# A nanobody against the helical face of an acyl carrier protein

A protein surface that mixes charges with small side chains is awkward to recognise. Alanines and threonines offer little area to grip, and any polar group that a binder covers must be compensated for the water it loses. A Streptomyces acyl carrier protein posed this problem for a nanobody.

Target sequence: MATTASHLIEILSHKFDLGDHITPTTPFTDLDLDSLVLVELAVILSRTYGVPVDESELAEAGTVDEVVALLATKRTAAA

Starting nanobody: QVQLVETGGGLVQAGGSLRLSCVASGGTSGIIDQGWFRQAPGKERDFVAGILVRSGVTYYQDSVKGRFTISRDNAKNTVYLQMNSLKPEDTAVYYCKAVLRLSDYYSDADEVWGRGTLVTVSS

Folding the sequences together gives this model.
């Protein structure tokens, strides 16, 4: 069953090749994310979820779980 | 059941300031994120500002950065929106929103909205 958290983990693990042991609470600092990856991730999330997101917000959120919370707050309503 | 009540709206001249409050009550321990939205007459409801409850990280719509500040008092379960340098285009009903850890994050069942407070900025 796909969730927003599992979708983000899939992107990090496979698109950015950051490992197979990422959890919703794994700190991004443990993943050695550079700013370019975060910029690309922000573009992907903005496009996919229809809300503006930038790399500083992702860096400050710091985990998949917190990014999912930020995305949920920014949207107005589900269809 | 979580309930949100906004206060602090009113009439203010351009360049002025207002502070909005959003008091949460009920089962508030499940709240993971809070934010403010606004809806101007004839427009869709737009995101304004948010705050991650666990980390305290804040984030903003570009049009309000540097003018608005969101904050949270955890002891009071209250979120604030300090609005400075107000412009007529900030006129809207401002809504508080809370996101709860109950299910999938993009479900309407995970969200609670307040009833709104009107902010009018005159030129």
């Amino acid at each position: 069953m796909a969730t927003t958290a599992s979708h983000l983990i899939e992107i990090l693990s496979h698109k950015f090749d950051l490992g197979d042991h990422i959890t919703p609470t794994t700190p991004f600092t443990d993943l050695d994310l550079d700013s370019l990856v975060l910029v690309e991730l922000a573009v992907i999330l903005s496009r996919t979820y229809g809300v503006p997101v930038d790399e500083s917000e992702l860096a400050e959120a710091g985990t998949v779980d917190e990014v999912v919370a930020l995305l949920a707050t920014k949207r107005t309503a589900a269809a | 059941q979580v309930q949100l009540v906004e206060t602090g709206g009113g009439l203010v001249q351009a360049g002025g300031s207002l502070r909005l409050s959003c008091v949460a009550s009920g089962g508030t321990s499940g709240i993971i994120d809070q934010g403010w939205f606004r809806q101007a007459p004839g427009k869709e409801r737009d995101f304004v500002a948010g705050i991650l409850v666990r980390s305290g990280v804040t984030y903003y719509q570009d049009s309000v950065k540097g003018r608005f500040t969101i904050s949270r008092d955890n002891a009071k379960n209250t979120v604030y929106l300090q609005m400075n340098s107000l412009k007529p285009e900030d006129t809207a009903v401002y809504y508080c929103k809370a996101v709860l850890r109950l299910s999938d994050y993009y479900s309407d069942a995970d969200e609670v909205w307040g009833r709104g407070t009107l902010v009018t900025v005159s030129s």

All structures and binding changes described here were predicted by a computational model, and none was observed experimentally. Residues are numbered sequentially along each chain, without an antibody numbering scheme. Those marked "target" belong to the carrier protein and all others to the nanobody.

The site centred on a helix running from target D65 to K74, acidic at its start and followed by a tail beginning at target R75. In the starting complex, CDR1 lay over the middle of this helix, CDR2 reached its acidic end, and framework residues F37 and F47 covered the other end, beside CDR3. Each mutant was made from the running best, initially the starting nanobody, and compared with it.

## The central helix and the flanks of CDR3

Carrying D33N, G35F and D104Q, the binder was predicted to be impaired in binding. In CDR1, D33 had rested on target A69 and T73 and hydrogen-bonded to the latter, while G35 grazed the same threonine. D104 in CDR3 had only brushed the target's N-terminus. The mutant could not be placed reliably, so its contacts were unknown. A phenyl ring replacing glycine may have crowded the interface, but the changes could not be separated.

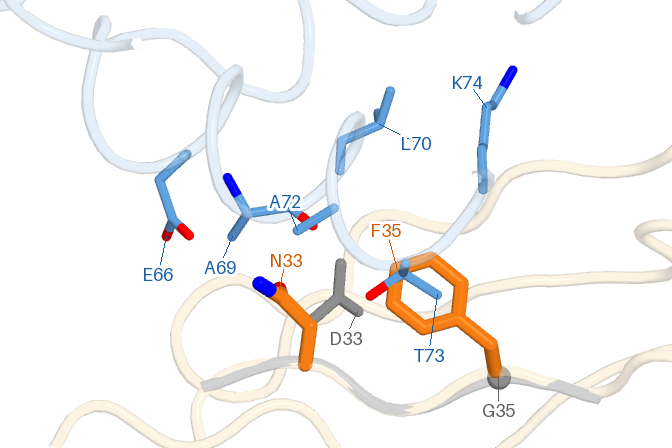
D33N and G35F laid onto the earlier pose near target A69 and T73, with old side chains gray, new ones orange and target residues blue. Only one of the repeated predictions is pictured each time, with dashes for its possible hydrogen bonds; the text follows the consensus of the predictions, so the two can differ.

The call for D108S was that predicted binding stayed level. This CDR3 aspartate had barely reached target A77 in the tail, and serine made no lasting contact. The carboxylate apparently contributed little here, and the mutant was set aside.

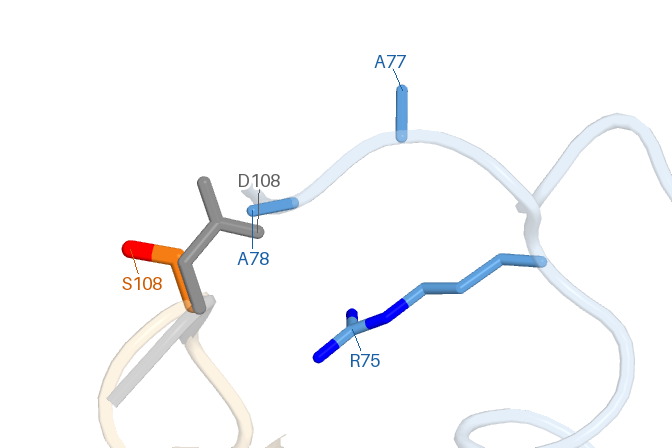
D108S beside target R75, A77 and A78.

For Y105L, the model expected binding to hold. Neither the aromatic ring nor the leucine engaged the target steadily from this CDR3 position. Elsewhere, Y59 lost its packing against target T73 without evident cost. The running best kept its tyrosine.

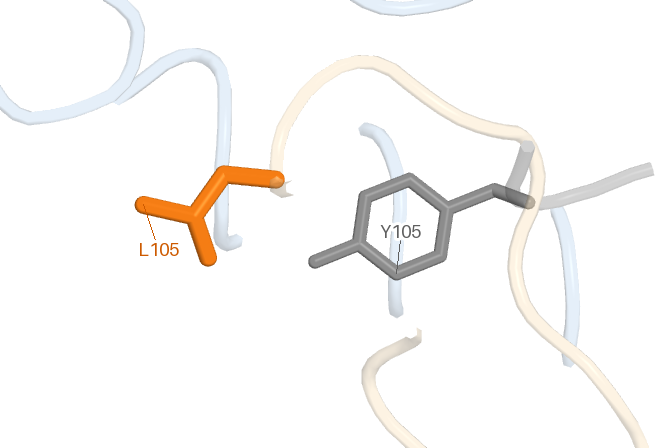
Y105L with the old binder laid onto the new pose, and no target residue near enough to draw.

Applied together, L52H, Y106I and D108Y were predicted to be detrimental. L52 in CDR2 had lain across target A61, E66, A69 and L70, whereas Y106 and D108 made only glancing contacts. No dependable pose emerged. A polar imidazole would plausibly suit that largely nonpolar patch less well than leucine, although the histidine was never tested alone.

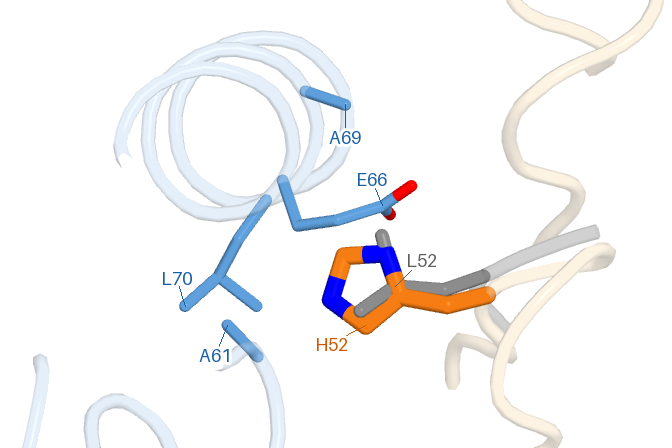
L52H among target A61, E66, A69 and L70.

With V99T, D104N and D108N, the binder was again weaker in prediction. V99 in CDR3 had fitted against target A72 and T73, and both aspartates were peripheral. Threonine keeps valine's shape but exchanges a methyl for a hydroxyl, which may be costly against a small nonpolar surface. The mutant's position on the target was too uncertain to check this idea.

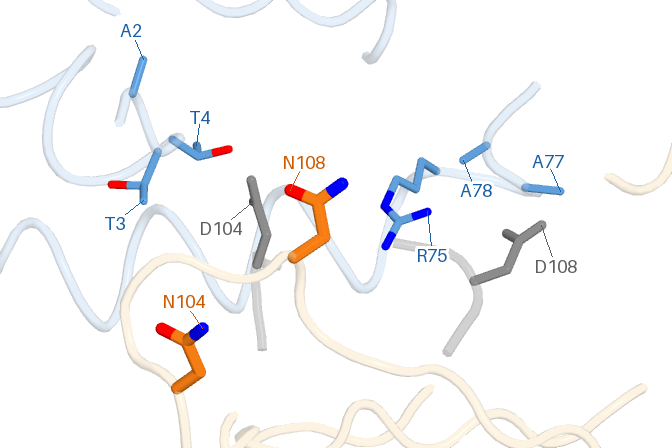
D104N and D108N laid onto the earlier pose near target T3, T4 and A77.

## Where the helix meets the tail

The combination D33A, K97N and Y105F was judged to weaken modelled binding, and it yielded no trustworthy complex. Besides removing the D33 hydrogen bond to target T73, it shortened K97, a CDR3 lysine that had bonded to the backbone of target A72, T73 and R75. Carbonyl oxygens left exposed at the end of a helix are natural partners for an ammonium group, and asparagine has neither the charge nor the reach. That was one possible source of the loss.

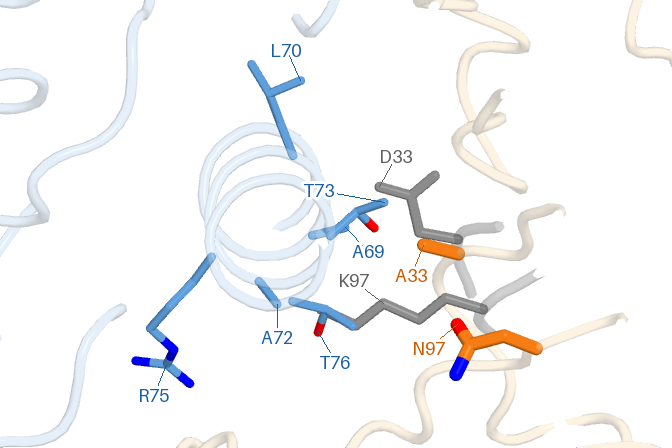
D33A and K97N near target A69, A72, T73 and R75.

For K97Y, R101N and Y105I, the model expected binding to fall. Of the original residues, only K97 had held the target steadily, so suspicion again fell on its backbone hydrogen bonds. Tyrosine is long, but its rigid ring and neutral hydroxyl are a poor imitation of lysine. This remained an inference, since the mutant found no convincing placement.

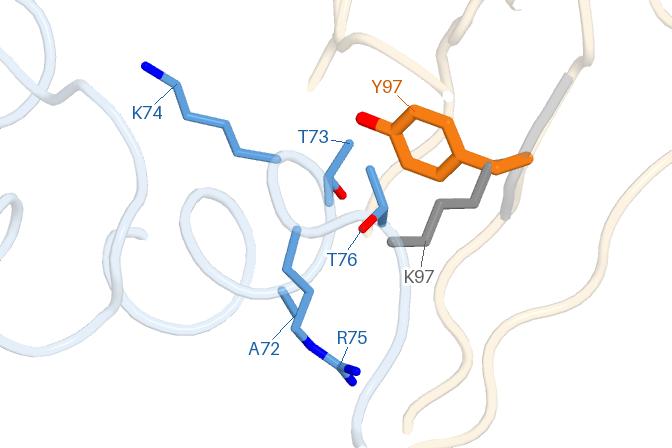
K97Y laid onto the earlier pose beside target A72 through T76.

Introduced together, Q34V, Y105S and A109V were predicted to harm binding. Q34 in CDR1 had merely skimmed target T73, and the two CDR3 residues had no persistent partners. The new pose was unreliable, and the old contacts did not explain the loss. The starting nanobody remained the running best.

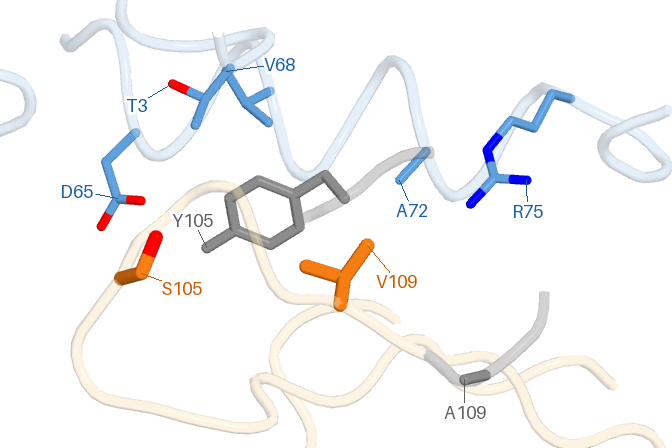
Y105S and A109V laid onto the earlier pose near target T3, V68 and A72.

## CDR1 over the middle of the helix

Carrying D33A alone, the binder was greatly improved in predicted binding and became the running best. Alanine only lightly touched target A69 and T73, giving up the aspartate's packing and hydrogen bond. Y59 in CDR2 now hydrogen-bonded to target T73, while L52 lost contact with target A61.

The likely explanation was that a carboxylate pressed against alanine and threonine cost more in lost hydration than its hydrogen bond repaid. Tyrosine could satisfy the threonine without burying a charge. The result also suggested that the earlier mutant containing D33A had suffered from its other changes.

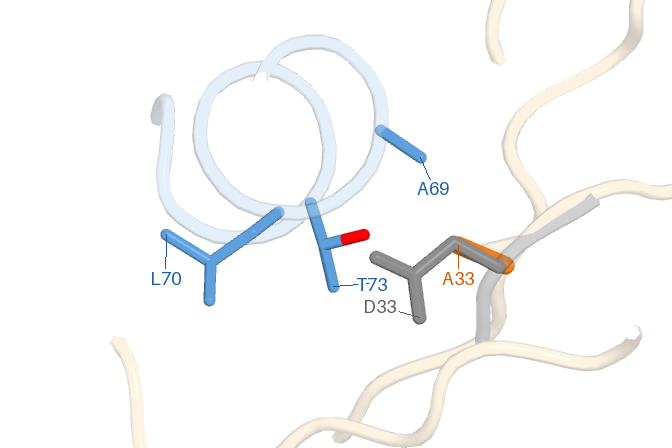
D33A facing target A69, L70 and T73.

The verdict on Q34I was no appreciable shift in computed binding. Like glutamine, isoleucine only just reached target T73. F47 and K97 gained packing against that threonine, but this brought no evident advantage, and the change was not kept.

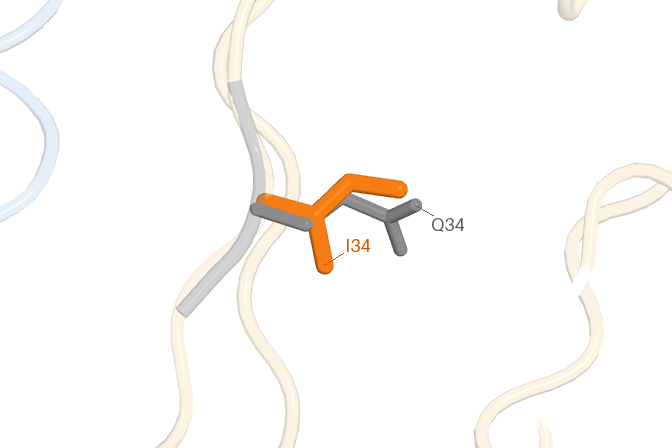
Q34I, with no target residue close enough to be shown.

## The edges of the site, from acidic patch to N-terminus

For V57K, K97L and A109E, the model expected a steep fall in binding. V57 in CDR2 had leaned on target E60, and A109 had lightly met target A72 and R75. The new charges might have seemed complementary to that glutamate and arginine, but no credible pose formed. Leucine could not supply the side-chain hydrogen bonds of K97. Every mutant lacking this lysine had fared worse, though always with other changes present.

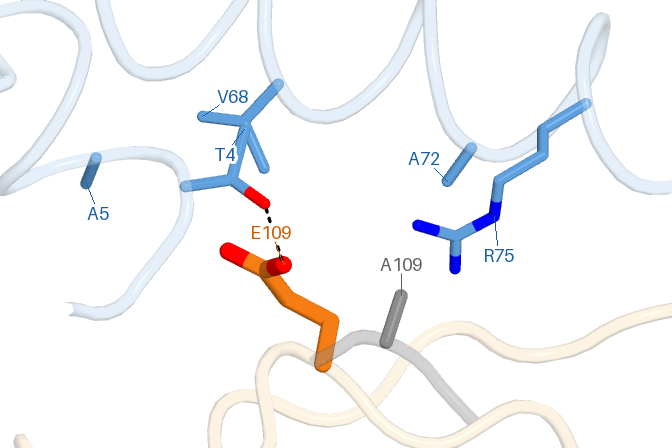
A109E near target V68, A72 and R75.

Applied to the running best, R54D, S55T and Y105L were predicted to be severely detrimental. R54 in CDR2 had formed salt bridges with target D65 and E66, and aspartate instead put a negative charge near the glutamate. T55 packed against target E66 where serine had hydrogen-bonded, and L105 settled on target T3. L52 also lost target L70, and Y59 lost both its packing and its hydrogen bond to target T73. Charge repulsion was the most plausible cause, perhaps displacing the rest of CDR2, though it was not isolated.

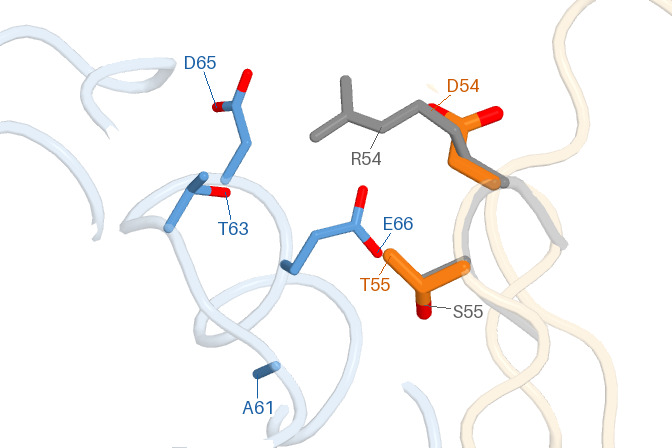
R54D and S55T opposite target D65 and E66.

Bearing Q34V, L100S and Y105S, the binder was essentially unchanged in predicted binding and was not retained. Position 34 still grazed target T73, position 100 stayed clear, and position 105 traded a faint contact with target A5 for others with target T3 and T4. K97 gained packing on target T73. These outlying positions seemed tolerant, at least with A33 in place.

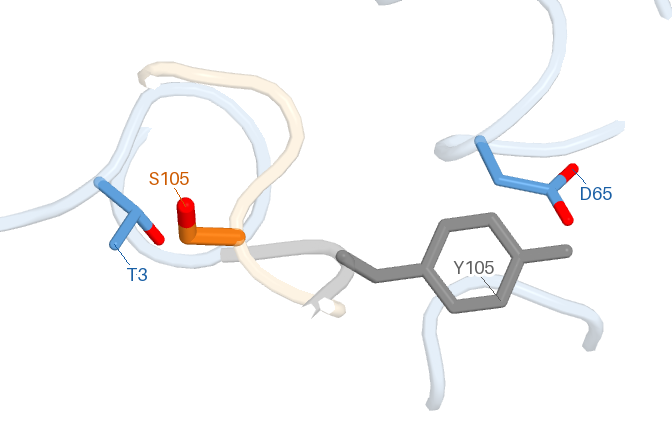
Y105S near target T3 and D65.

S107D drew a neutral call for modelled binding. The CDR3 serine had scarcely touched target T3, whereas aspartate packed on target T3 and T4 and hydrogen-bonded to the backbone of target T4 and A5. Free amide groups at the start of a helix suit a carboxylate, but at this exposed edge the new bonds may only have replaced bonds to water. Serine stayed.

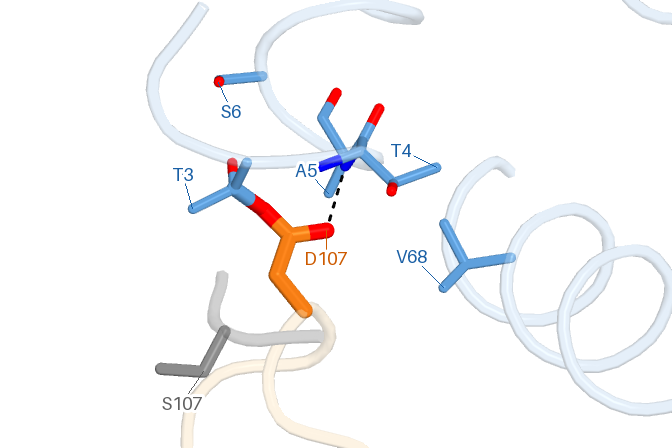
S107D beside target T3, T4 and A5.

## CDR2 and the neighbouring CDR3 surface

For S55V, the model expected binding to rise, and this mutant became the running best. Serine's hydrogen bond to target E66 gave way to valine packing on the same residue. L52 regained target A61, and W113 gained contact with target T76. A glutamate has methylene groups as well as a charge, and covering them was probably worth more than an exposed hydrogen bond. T55 had packed there too, but any benefit could have been masked by R54D.

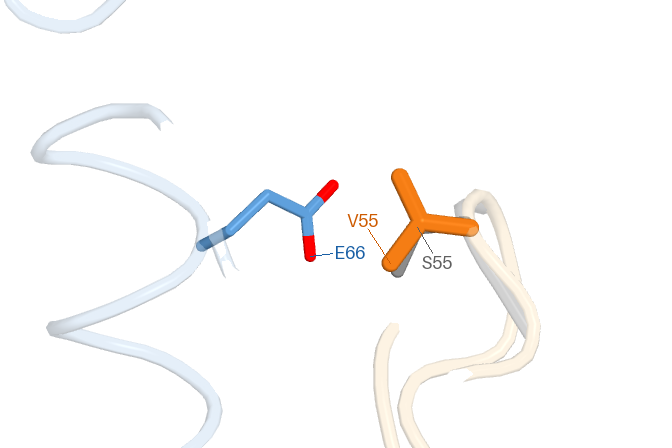
S55V against target E66.

Made on this background, Y59N was predicted to be detrimental. The tyrosine had spanned target E57, L70, T73 and K74 and hydrogen-bonded to the threonine. Asparagine retained only faint contacts with target E57, L70 and K74, and both F37 and V99 lost their packing on target T73. The ring seemed to provide breadth and reach that a short amide could not, so Y59 was kept.

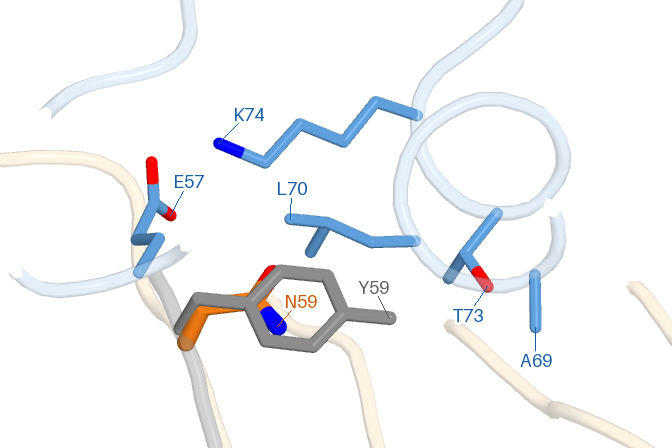
Y59N near target E57, L70, T73 and K74.

Carrying V57A, S103R and A109V, the binder was improved in predicted binding and took over as the running best. A57 largely withdrew from target E60, R103 found no steady partner, and V109 packed on target V68, where alanine had only brushed target A72. Elsewhere, R101 formed a salt bridge with target D65, D108 met target T3 and F47 met target T73, while K97 lost its bond to the backbone of target T73.

New nonpolar contact and better charge pairing could both have helped, but no single change could be credited. A109V had also appeared in a weaker mutant, so its value may have depended on context.

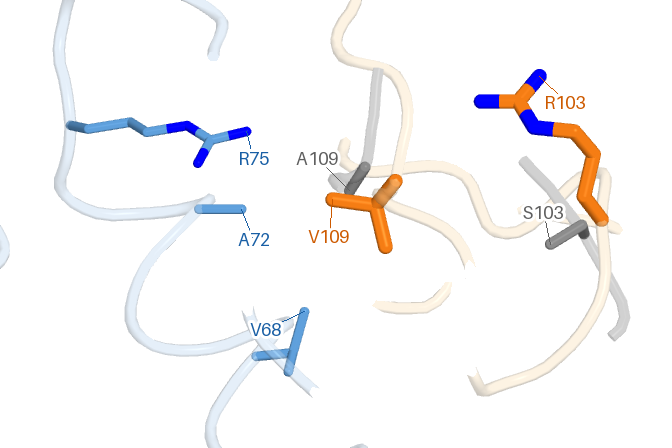
A109V and S103R, shown with target V68, A72 and R75.

## The C-terminal tail

The prediction for E111Q was that binding stayed about the same. The CDR3 glutamate had formed a salt bridge with target R75. Glutamine instead hydrogen-bonded to the backbone of target T76 and packed on target A78. The tail apparently accepted either arrangement, and E111 was retained.

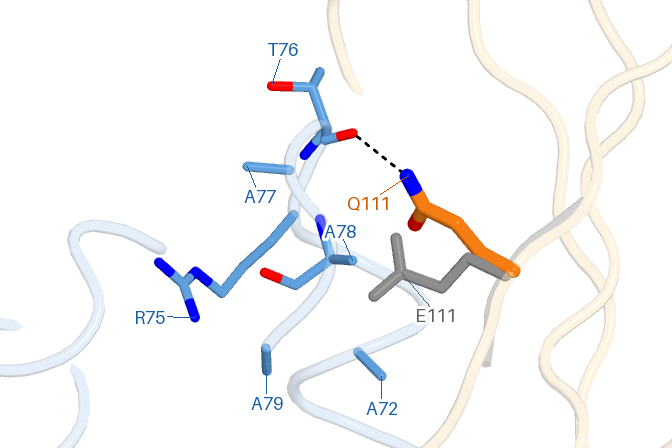
E111Q alongside target R75, T76 and A78.

## The assembled interface

The best design overall carried D33A, S55V, V57A, S103R and A109V. It was predicted to bind far better than the starting nanobody, with a confidently modelled interface.

Final nanobody: QVQLVETGGGLVQAGGSLRLSCVASGGTSGIIAQGWFRQAPGKERDFVAGILVRVGATYYQDSVKGRFTISRDNAKNTVYLQMNSLKPEDTAVYYCKAVLRLRDYYSDVDEVWGRGTLVTVSS

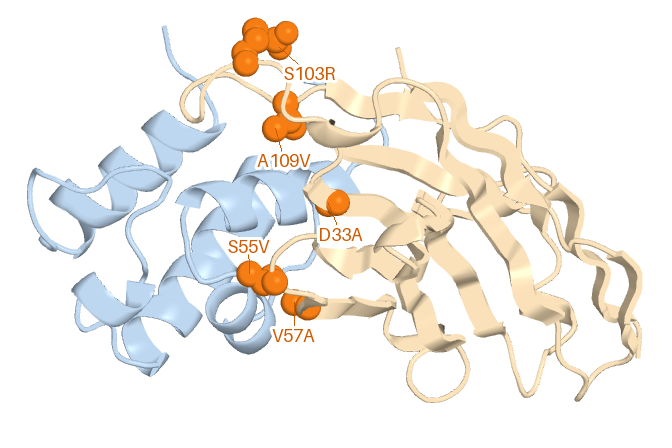
The whole final complex, with the target pale blue, the binder pale orange and side chains that differ from the start as orange spheres.

## What this target wants from a binder

The predictions favoured a largely nonpolar cover for the central helix. I32, L52, V99 and V109 lay over target V68, A69, L70, A72 and T73, with F37 and F47 over the helix end. The clearest single gain came from a small, uncharged residue at position 33. Position 59 was best served by a large aromatic side chain able to hydrogen-bond to target T73.

Around this core, the predictions favoured positive charge at the ends of the helix: R54 against target E66, R101 against target D65, and K97 against the backbone of target A72 and R75. Beside target E66, position 55 preferred valine to serine. CDR3 residues 105, 106 and 108 ended up touching the target's N-terminal region, but changes at positions 105, 107, 108 and 111 were often neutral, even when they added hydrogen bonds.

The predictions argued against a carboxylate at position 33 and a short polar residue at 59. With less certainty, because other changes accompanied them, they also argued against negative charge at 54, replacement of K97, and polar residues at 52 or 99.